Antibody substitutions against a Mor transcription activator domain-containing protein

The target is a Mor transcription activator domain-containing protein: MALNARELQFLRENYGTVGKCLSKQGIADALDKTYNEISHAIRYNGITTGDKRRSGRKLTESQKRELVQQKDRGRSSEFLAGYYGITPQHVCRVYRAAKQQKY

The starting antibody Fv, numbered sequentially along each chain: VH: EVQLVQSGAEVKKPGESLKISCKGSGYTVKDQFIGWVRQMPGKGLEWMGMINLDDSTTRYSPSFQGQVTISADKSITTAYLQWSSLKASDTAMYYCAREQLLGGTYVWDPWGQGTLVTVSS VL: DIVMTQTPLSSPVTLGQPASISCRSSQSLYLSDDNYALSWLQQRPGQPPRLLIYKASNRASGVPDRFSGSGAGTDFTLKISRVEAEDVGVYYCMQTLKIPDTFGGGTKVEIK

Modelled complex:
């Protein structure tokens, strides 16, 4: 049904480019909800992913390992994007890949 | 120049609550991760956790998860370490330190002067 | 958790002579090319810790060149080429590769 306050907070903190960078399905799995319930909650609450721009810069394997370690320690995707000269979307793509898409 | 100034020494009884502070002086807010370290009398250093002052994202050592609360007030560049119910075993020196990204690695620099917490029955 | 083991526990040294401190981690601290997440801290008596070395071998700003760090993988060394009276204190290695950050047990350097 609808998300409770704790579930909504988890969604706001981890969806898209924030927190664990989870997809809609990742949030659904974490909260034991359907994809459609999460999709509806995102639209209803006006939640956006923000940046659509794709970065052309490639990170080395060393930079990816550093980025993942920094993300795990709580650095924001915005900070890391600035640090490595990429987008927050790119940061989250690298992070999700390193976590093998379980999230 | 970034400096960290901690709140003064505390003498408490078991069961009391306590909130100690670590105030940054300086103007580089974007690099303000504050970590907390415990040093029991005559013992080594123990990492307790850290907080990103910008968004309050926190990370705890498993040994301290649920034992303390780390929080922040970014408007005054201050981090807090809080106990809801102190134990005698919480007697220690508590340091805060800034954790920053330097060359792709976290470093801990500078350190606060420490806050001595004494919990006695 | 990554366990950090320091030796020796105590290092009494004659002024002007070298000191060498070993730190071993329970797993590799490799993060990236030439980047080990290993730091050395100095704690003088009655003072907070102070950063000496980061990335295994990089001296922090203001640290005298008599301090040097080396090592890779799981084995790291801090050397003081000529111990001075102001070098008395406890030295800790620390890893920041994986949370929780962990410290070695410390090595007390003292003048004999």
């Amino acid at each position: 049904m609808a998300l409770n306050a704790r579930e909504l907070q988890f969604l706001r903190e981890n969806y898209g480019t924030v927190g664990k960078c989870l997809s809609k399905q990742g949030i659904a799995d974490a909260l034991d909800k359907t994809y459609n319930e999460i999709s509806h909650a995102i639209r209803y609450n006006g939640i956006t992913t923000g940046d659509k721009r794709r970065s052309g810069r490639k990170l080395t394997e060393s930079q990816k390992r550093e980025l993942v370690q920094q993300k795990d320690r709580g650095r924001s995707s915005e900070f890391l994007a600035g640090y490595y000269g990429i987008t927050p979307q790119h940061v989250c793509r690298v992070y999700r890949a390193a976590k093998q898409q379980k999230y | 120049e970034v400096q960290l100034v901690q709140s003064g020494a505390e003498v408490k009884k078991p069961g009391e609550s306590l909130k100690i502070s670590c105030k940054g002086s300086g103007y580089t807010v974007k690099d303000q991760f504050i970590g907390w370290v415990r040093q029991m009398p005559g013992k080594g250093l123990e990492w307790m956790g850290m907080i990103n002052l910008d968004d309050s994202t926190t990370r705890y050592s498993p040994s301290f998860q649920g034992q303390v609360t780390i929080s922040a007030d970014k408007s005054i560049t201050t981090a807090y370490l809080q106990w809801s119910s102190l134990k005698a075993s919480d007697t220690a020196m508590y340091y805060c330190a800034r954790e920053q990204l330097l060359g792709g690695t976290y470093v801990w620099d500078p350190w606060g002067q420490g806050t001595l917490v004494t919990v006695s029955s | 958790d990554i366990v950090m083991t320091q030796t020796p526990l105590s290092s009494p040294v004659t002024l002007g002579q070298p000191a060498s401190i070993s730190c071993r981690s329970s797993q590799s601290l490799y993060l990236s090319d030439d980047n080990y997440a290993l730091s050395w801290l100095q704690q003088r008596p009655g003072q907070p810790p102070r950063l000496l070395i980061y990335k295994a071998s990089n001296r922090a700003s203001g640290v005298p060149d008599r301090f040097s760090g080396s090592g890779a993988g799981t084995d790291f060394t801090l050397k003081i080429s000529r111990v001075e009276a102001e070098d008395v204190g406890v030295y800790y290695c620390m890893q920041t590769l994986k949370i929780p950050d962990t410290f070695g047990g410390g090595t007390k350097v003292e003048i004999k």

All structures and changes in binding described here are predictions, not measurements.

Q: Does heavy-chain D31E/F33L gain or lose affinity compared with the starting design, our baseline?

A: Neither; predicted affinity is about the same, and the baseline stays. In CDR-H1, the longer Glu31 keeps the salt bridge to target Arg75, adds hydrogen bonds to target Arg75 and Ser76, and reaches target Phe79. Phe33 lies against target Gly74 and Arg75, whereas Leu33 touches only the arginine. Light-chain Tyr30 also leaves target Arg65. The gains and losses may cancel.

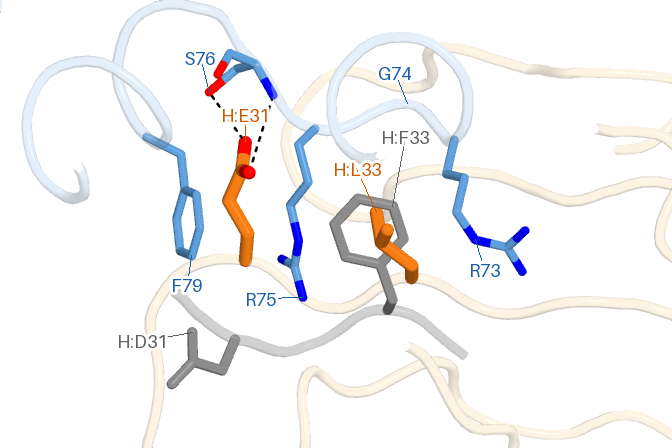
Heavy-chain D31E/F33L near target Gly74, Arg75, Ser76 and Phe79, with old side chains gray, new ones orange and target residues blue. The close-ups each come from a single predicted structure, whose polar contacts are dashed; the text follows the consensus of the predictions, so the two can differ.

Q: Should heavy-chain R59S/light-chain Y30F be considered a downgrade?

A: Yes, a predicted downgrade. In the baseline, Arg59 of CDR-H2 hydrogen-bonds to the backbone of target Asp72 and rests against target Arg73, while Tyr30 of CDR-L1 touches target Arg65. Serine is probably too short to replace arginine here, but the mutant cannot be placed reliably, so its contacts are unknown.

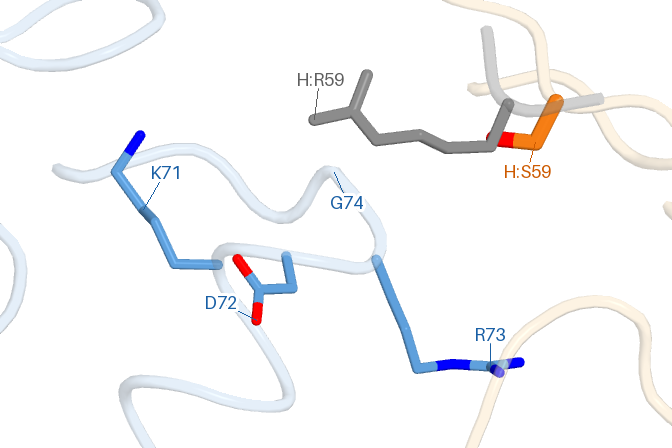
Heavy-chain R59S beside target Asp72 and Arg73.

Q: How does heavy-chain R59N/light-chain N35H affect the favourability of binding?

A: It is predicted to go down, and no dependable structure emerges. Light-chain Asn35 only grazes target Glu66 in the baseline, so suspicion falls on heavy-chain position 59. Like serine, asparagine lacks arginine's reach and charge.

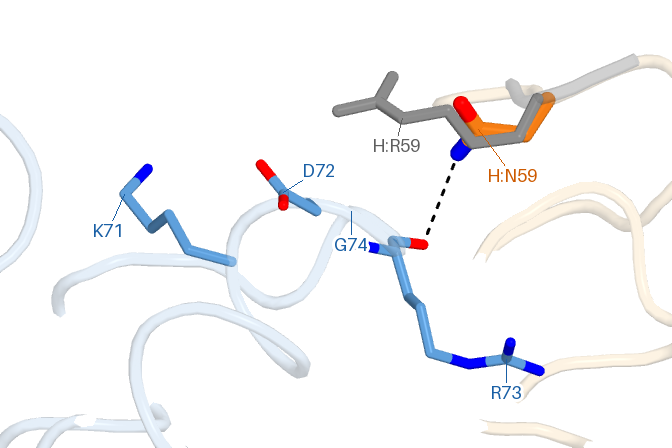
Heavy-chain R59N beside target Asp72 and Arg73.

Q: Is heavy-chain D55S/Y106K with light-chain L97S better, worse or the same for binding?

A: Far worse, by prediction, with an uncertain binding geometry. In the baseline, heavy-chain Asp55 and light-chain Leu97 make little or no contact, but Tyr106 of CDR-H3 nestles among target Gln69, Gln70, Arg73 and Arg75, hydrogen-bonding to the last. Putting a positive lysine between two arginines is the likeliest problem.

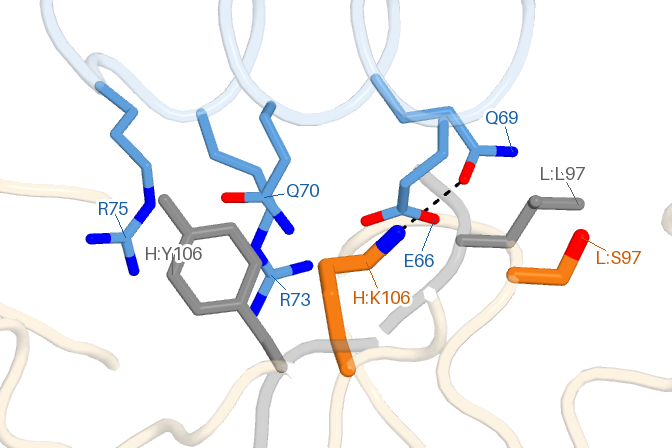
Heavy-chain Y106K/light-chain L97S with target Gln69, Gln70, Arg73 and Arg75.

Q: In what direction, if any, would heavy-chain F33L/light-chain N35S move binding?

A: Downward, in the model. Heavy-chain Leu33 again loses target Gly74, and light-chain Ser35 gives up a marginal contact with target Glu66. Heavy-chain Tyr106 switches its hydrogen bond from target Arg75 to the backbone of target Gln70. Since F33L is tolerated alongside D31E, the glutamate may offset a cost of leucine, though N35S could also be responsible here.

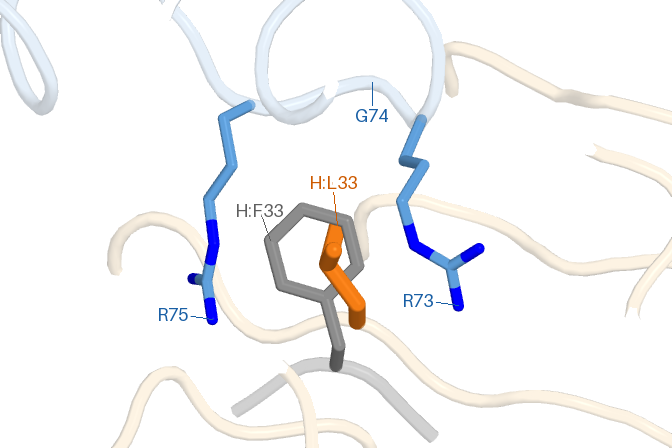
Heavy-chain F33L beside target Gly74 and Arg75.

Q: Does heavy-chain F33S/light-chain Y30R gain or lose affinity?

A: It loses a great deal of predicted affinity. With no trustworthy structure, the reasons are conjecture: serine removes the ring that covers target Gly74 and Arg75, and the new light-chain arginine may repel target Arg65, which Tyr30 touches in the baseline.

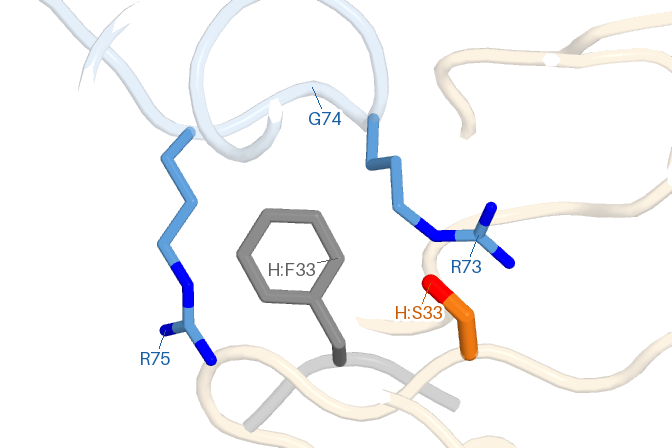
Heavy-chain F33S beside target Gly74 and Arg75.

Q: Is heavy-chain D31E/V107F with light-chain I99L a downgrade?

A: No, a predicted upgrade, and it becomes the baseline. Where heavy-chain Asp31 offers only a salt bridge to target Arg75, Glu31 adds hydrogen bonds to target Arg75 and Ser76 and packing against target Arg75 and Phe79. Its extra methylene seems to supply useful reach. Heavy-chain position 107 has no lasting target contact either way, and Leu99 of CDR-L3 meets target Arg73 as isoleucine does. Glu31 shows the clearest gain, but the other substitutions may contribute.

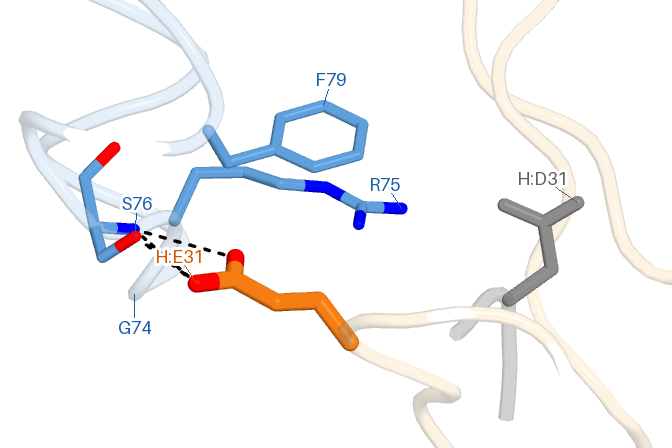
Heavy-chain D31E with target Arg75, Ser76 and Phe79, the old binder laid onto the new pose.

Q: How is the favourability of binding affected by heavy-chain Y106Q with light-chain L31D/D33E?

A: Computed favourability goes down. Heavy-chain Gln106 trades much of tyrosine's packing for hydrogen bonds to target Gln69 and Gln70. In CDR-L1, Leu31 lies against target Glu66 and Gln69 and hydrogen-bonds through its backbone to target Arg65; Asp31 hardly reaches any of them. Light-chain position 33 remains peripheral. Replacing a hydrophobic contact with an acid near target Glu66 is a plausible cost.

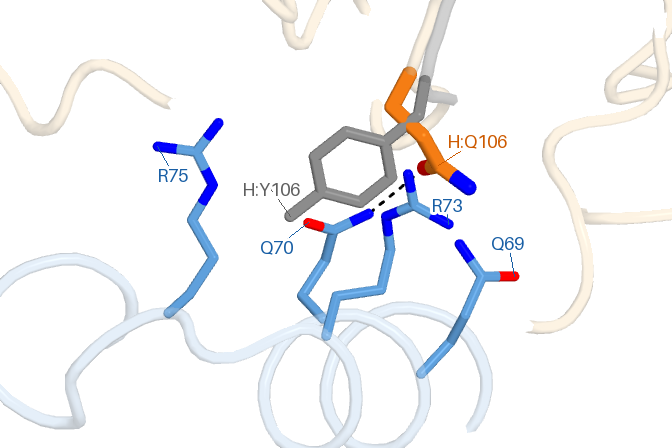
Heavy-chain Y106Q among target Gln69, Gln70, Arg73 and Arg75.

Q: Is heavy-chain L101I/Y106K better, worse or the same as the baseline?

A: Predicted binding is worse. In CDR-H3, Leu101 contacts target Gln70, Phe79 and Tyr83, while the differently branched Ile101 touches only target Arg75. Lys106 retains just the target Arg73 contact from tyrosine's broad footprint, bringing like charges together. Both lost packing and repulsion probably matter.

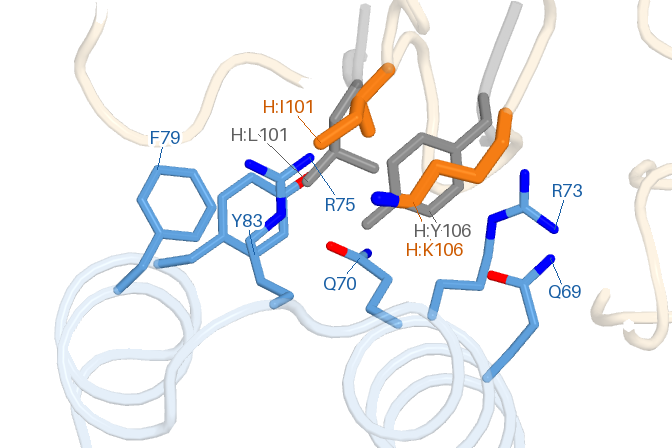
Heavy-chain L101I/Y106K with target Gln70, Arg73, Arg75, Phe79 and Tyr83.

Q: Which way, if any, would heavy-chain R59Q with light-chain T96A/D101N move binding?

A: Downward, according to the prediction. Heavy-chain Gln59 loses arginine's hydrogen bond to target Asp72 and only brushes target Arg73. In CDR-L3, Asn101 reduces the salt bridge with target Arg73 to a hydrogen bond, and Ala96 keeps its backbone bond to that arginine but loses the one to target Gln69. The hold on this stretch of helix appears to loosen from several sides.

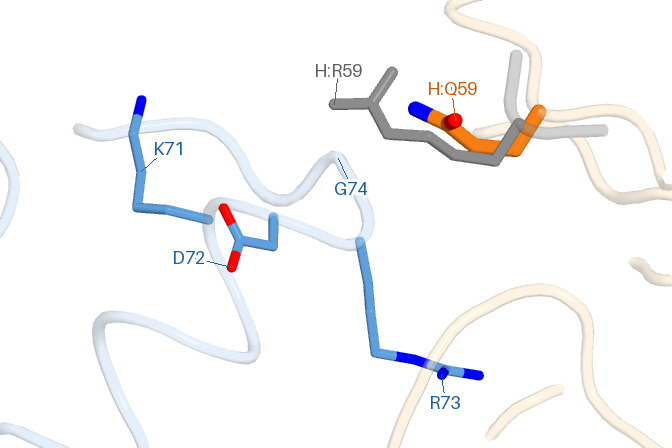
Heavy-chain R59Q beside target Asp72, Arg73 and Gly74.

Q: Does heavy-chain Y106T/D109A gain or lose affinity?

A: It gains predicted affinity and becomes the baseline. Thr106 gives up tyrosine's broad packing but stays against target Arg73, hydrogen-bonding to it and to target Gln70. Heavy-chain Glu99 adds a salt bridge to target Arg75, although that also appears in the unsuccessful Y106Q mutant. A small, neutral, polar side chain may suit this polar site. Position 109, also in CDR-H3, has no stable target contact, so contacts cannot explain any effect of D109A.

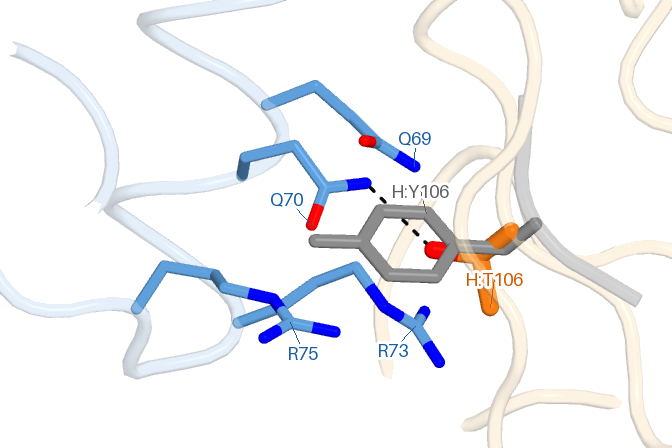
Heavy-chain Y106T among target Gln69, Gln70, Arg73 and Arg75.

Q: Should heavy-chain L101Q/light-chain D101E count as a downgrade?

A: No, it is modelled as essentially a lateral move, and the baseline stands. Light-chain Glu101 preserves the salt bridge to target Arg73. Heavy-chain Gln101 gives up leucine's contacts with target Gln70, Phe79 and Tyr83, instead touching target Arg73 and bonding through its backbone to target Arg75. Heavy-chain Leu102 takes over the contact with target Phe79, which may compensate.

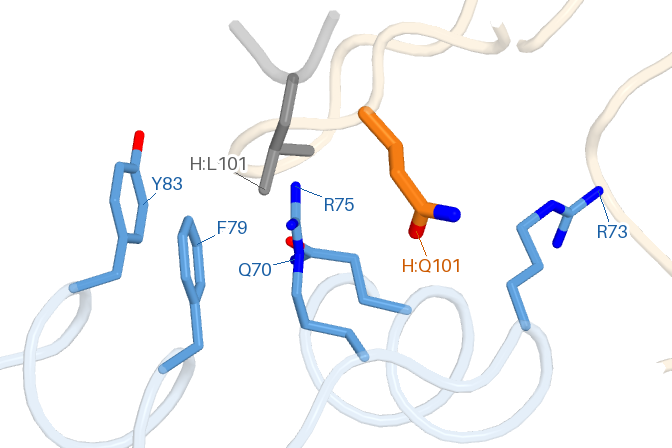
Heavy-chain L101Q with target Arg73, Arg75, Phe79 and Tyr83.

Q: What does light-chain L99Q/D101W do to the favourability of binding?

A: It is predicted to fall steeply. Trp101 touches target Arg73 but cannot replace aspartate's salt bridge, and Gln99 loses most of leucine's contact with the same residue. Heavy-chain Met50 also comes away from it. The target arginine loses both a countercharge and hydrophobic cover, which likely explains the drop.

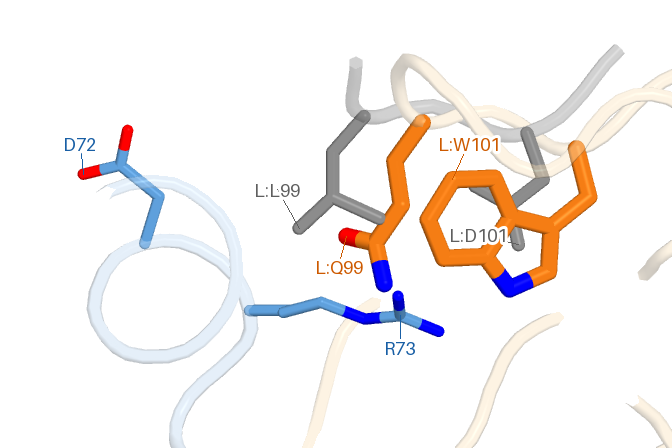
Light-chain L99Q/D101W beside target Asp72 and Arg73.

Q: Is heavy-chain F33Y/light-chain D101W better, worse or the same for binding?

A: Far worse, as computed, and the complex is too uncertain to inspect. Tryptophan again removes an acid that pairs with target Arg73, making it the main suspect. Tyrosine adds a hydroxyl to the ring beside target Gly74 and Arg75, but its own effect cannot be separated.

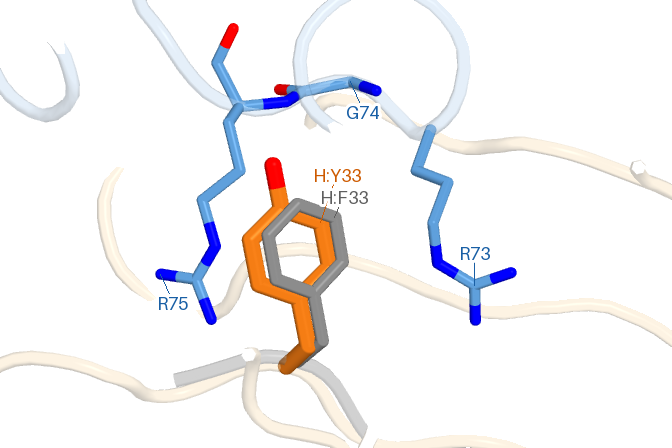
Heavy-chain F33Y beside target Gly74 and Arg75, the mutant laid onto the earlier design's pose.

Q: In what direction, if any, would heavy-chain E99M/light-chain A37L move binding?

A: Upward, by prediction, making this the baseline. In CDR-H3, Met99 exchanges glutamate's salt bridges to target Arg73 and Arg75 for packing against Arg73. In CDR-L1, Leu37 reaches target Gln69, which alanine does not. Heavy-chain Leu101 also shifts from target Phe79 and Tyr83 to target Arg73. Burying an acid costs its interactions with water, so with light-chain Asp101 already pairing with that arginine, nonpolar cover may be worth more. Either substitution could carry the gain.

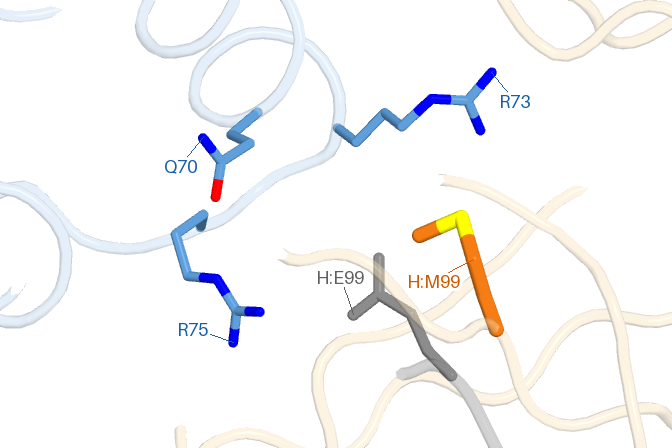
Heavy-chain E99M with target Gln70, Arg73 and Arg75.

Q: Does heavy-chain G103E/light-chain L97W gain or lose affinity?

A: It suffers a large predicted loss. The backbone hydrogen bond from position 103 of CDR-H3 moves from target Gln70 to target Tyr83. Heavy-chain Leu101 loses its hold on target Arg73 and Arg75, and its neighbour Leu102 leaves target Phe79. Light-chain Trp97 gains a backbone bond to target Gln69, which leucine only skims. The heavy-chain loop may need glycine's flexibility, though tryptophan's bulk could also disturb the fit.

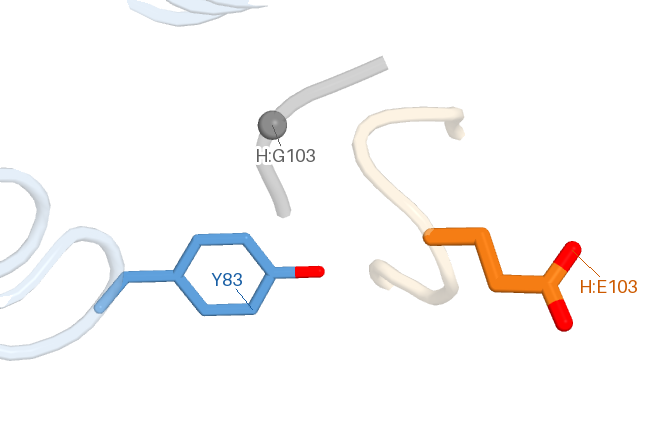
Heavy-chain G103E beside target Tyr83, the old binder laid onto the new pose.

The best design carries heavy-chain D31E/E99M/Y106T/V107F/D109A and light-chain A37L/I99L. It is predicted to bind far better than the start, through a confidently modelled interface.

Its sequence: VH: EVQLVQSGAEVKKPGESLKISCKGSGYTVKEQFIGWVRQMPGKGLEWMGMINLDDSTTRYSPSFQGQVTISADKSITTAYLQWSSLKASDTAMYYCARMQLLGGTTFWAPWGQGTLVTVSS VL: DIVMTQTPLSSPVTLGQPASISCRSSQSLYLSDDNYLLSWLQQRPGQPPRLLIYKASNRASGVPDRFSGSGAGTDFTLKISRVEAEDVGVYYCMQTLKLPDTFGGGTKVEIK

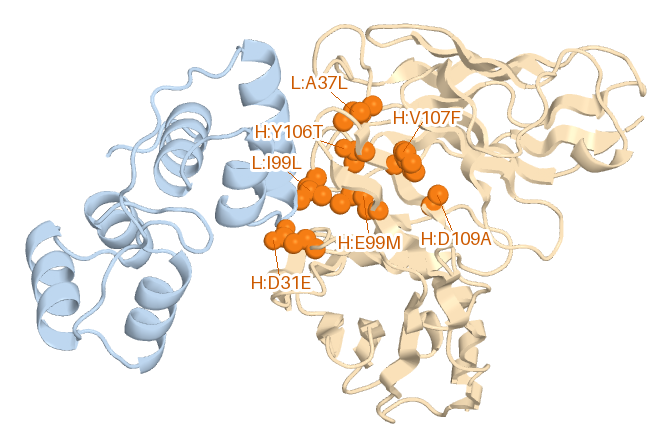
The whole final complex, with the target pale blue, the binder pale orange and side chains that differ from the start as orange spheres.

The predictions favour a binder that surrounds target Arg73. That means an acid at light-chain 101, hydrophobic cover from heavy-chain Met50, Met99 and Leu101 and light-chain Leu99, and a neutral residue such as threonine at heavy-chain 106. Alongside, they favour heavy-chain Arg59 at the backbone of target Asp72, heavy-chain Phe33 over target Gly74 and Arg75, and heavy-chain Glu31 reaching target Arg75, Ser76 and Phe79. Leucines at light-chain 31 and 37 cover the target helix around Gln69.

They disfavour removing the charge at light-chain 101, shortening heavy-chain Arg59, shrinking heavy-chain Phe33, and placing lysine at heavy-chain 106 or an acid at light-chain 31 or heavy-chain 103. Because every mutant combines substitutions, each of these single-position preferences remains an inference.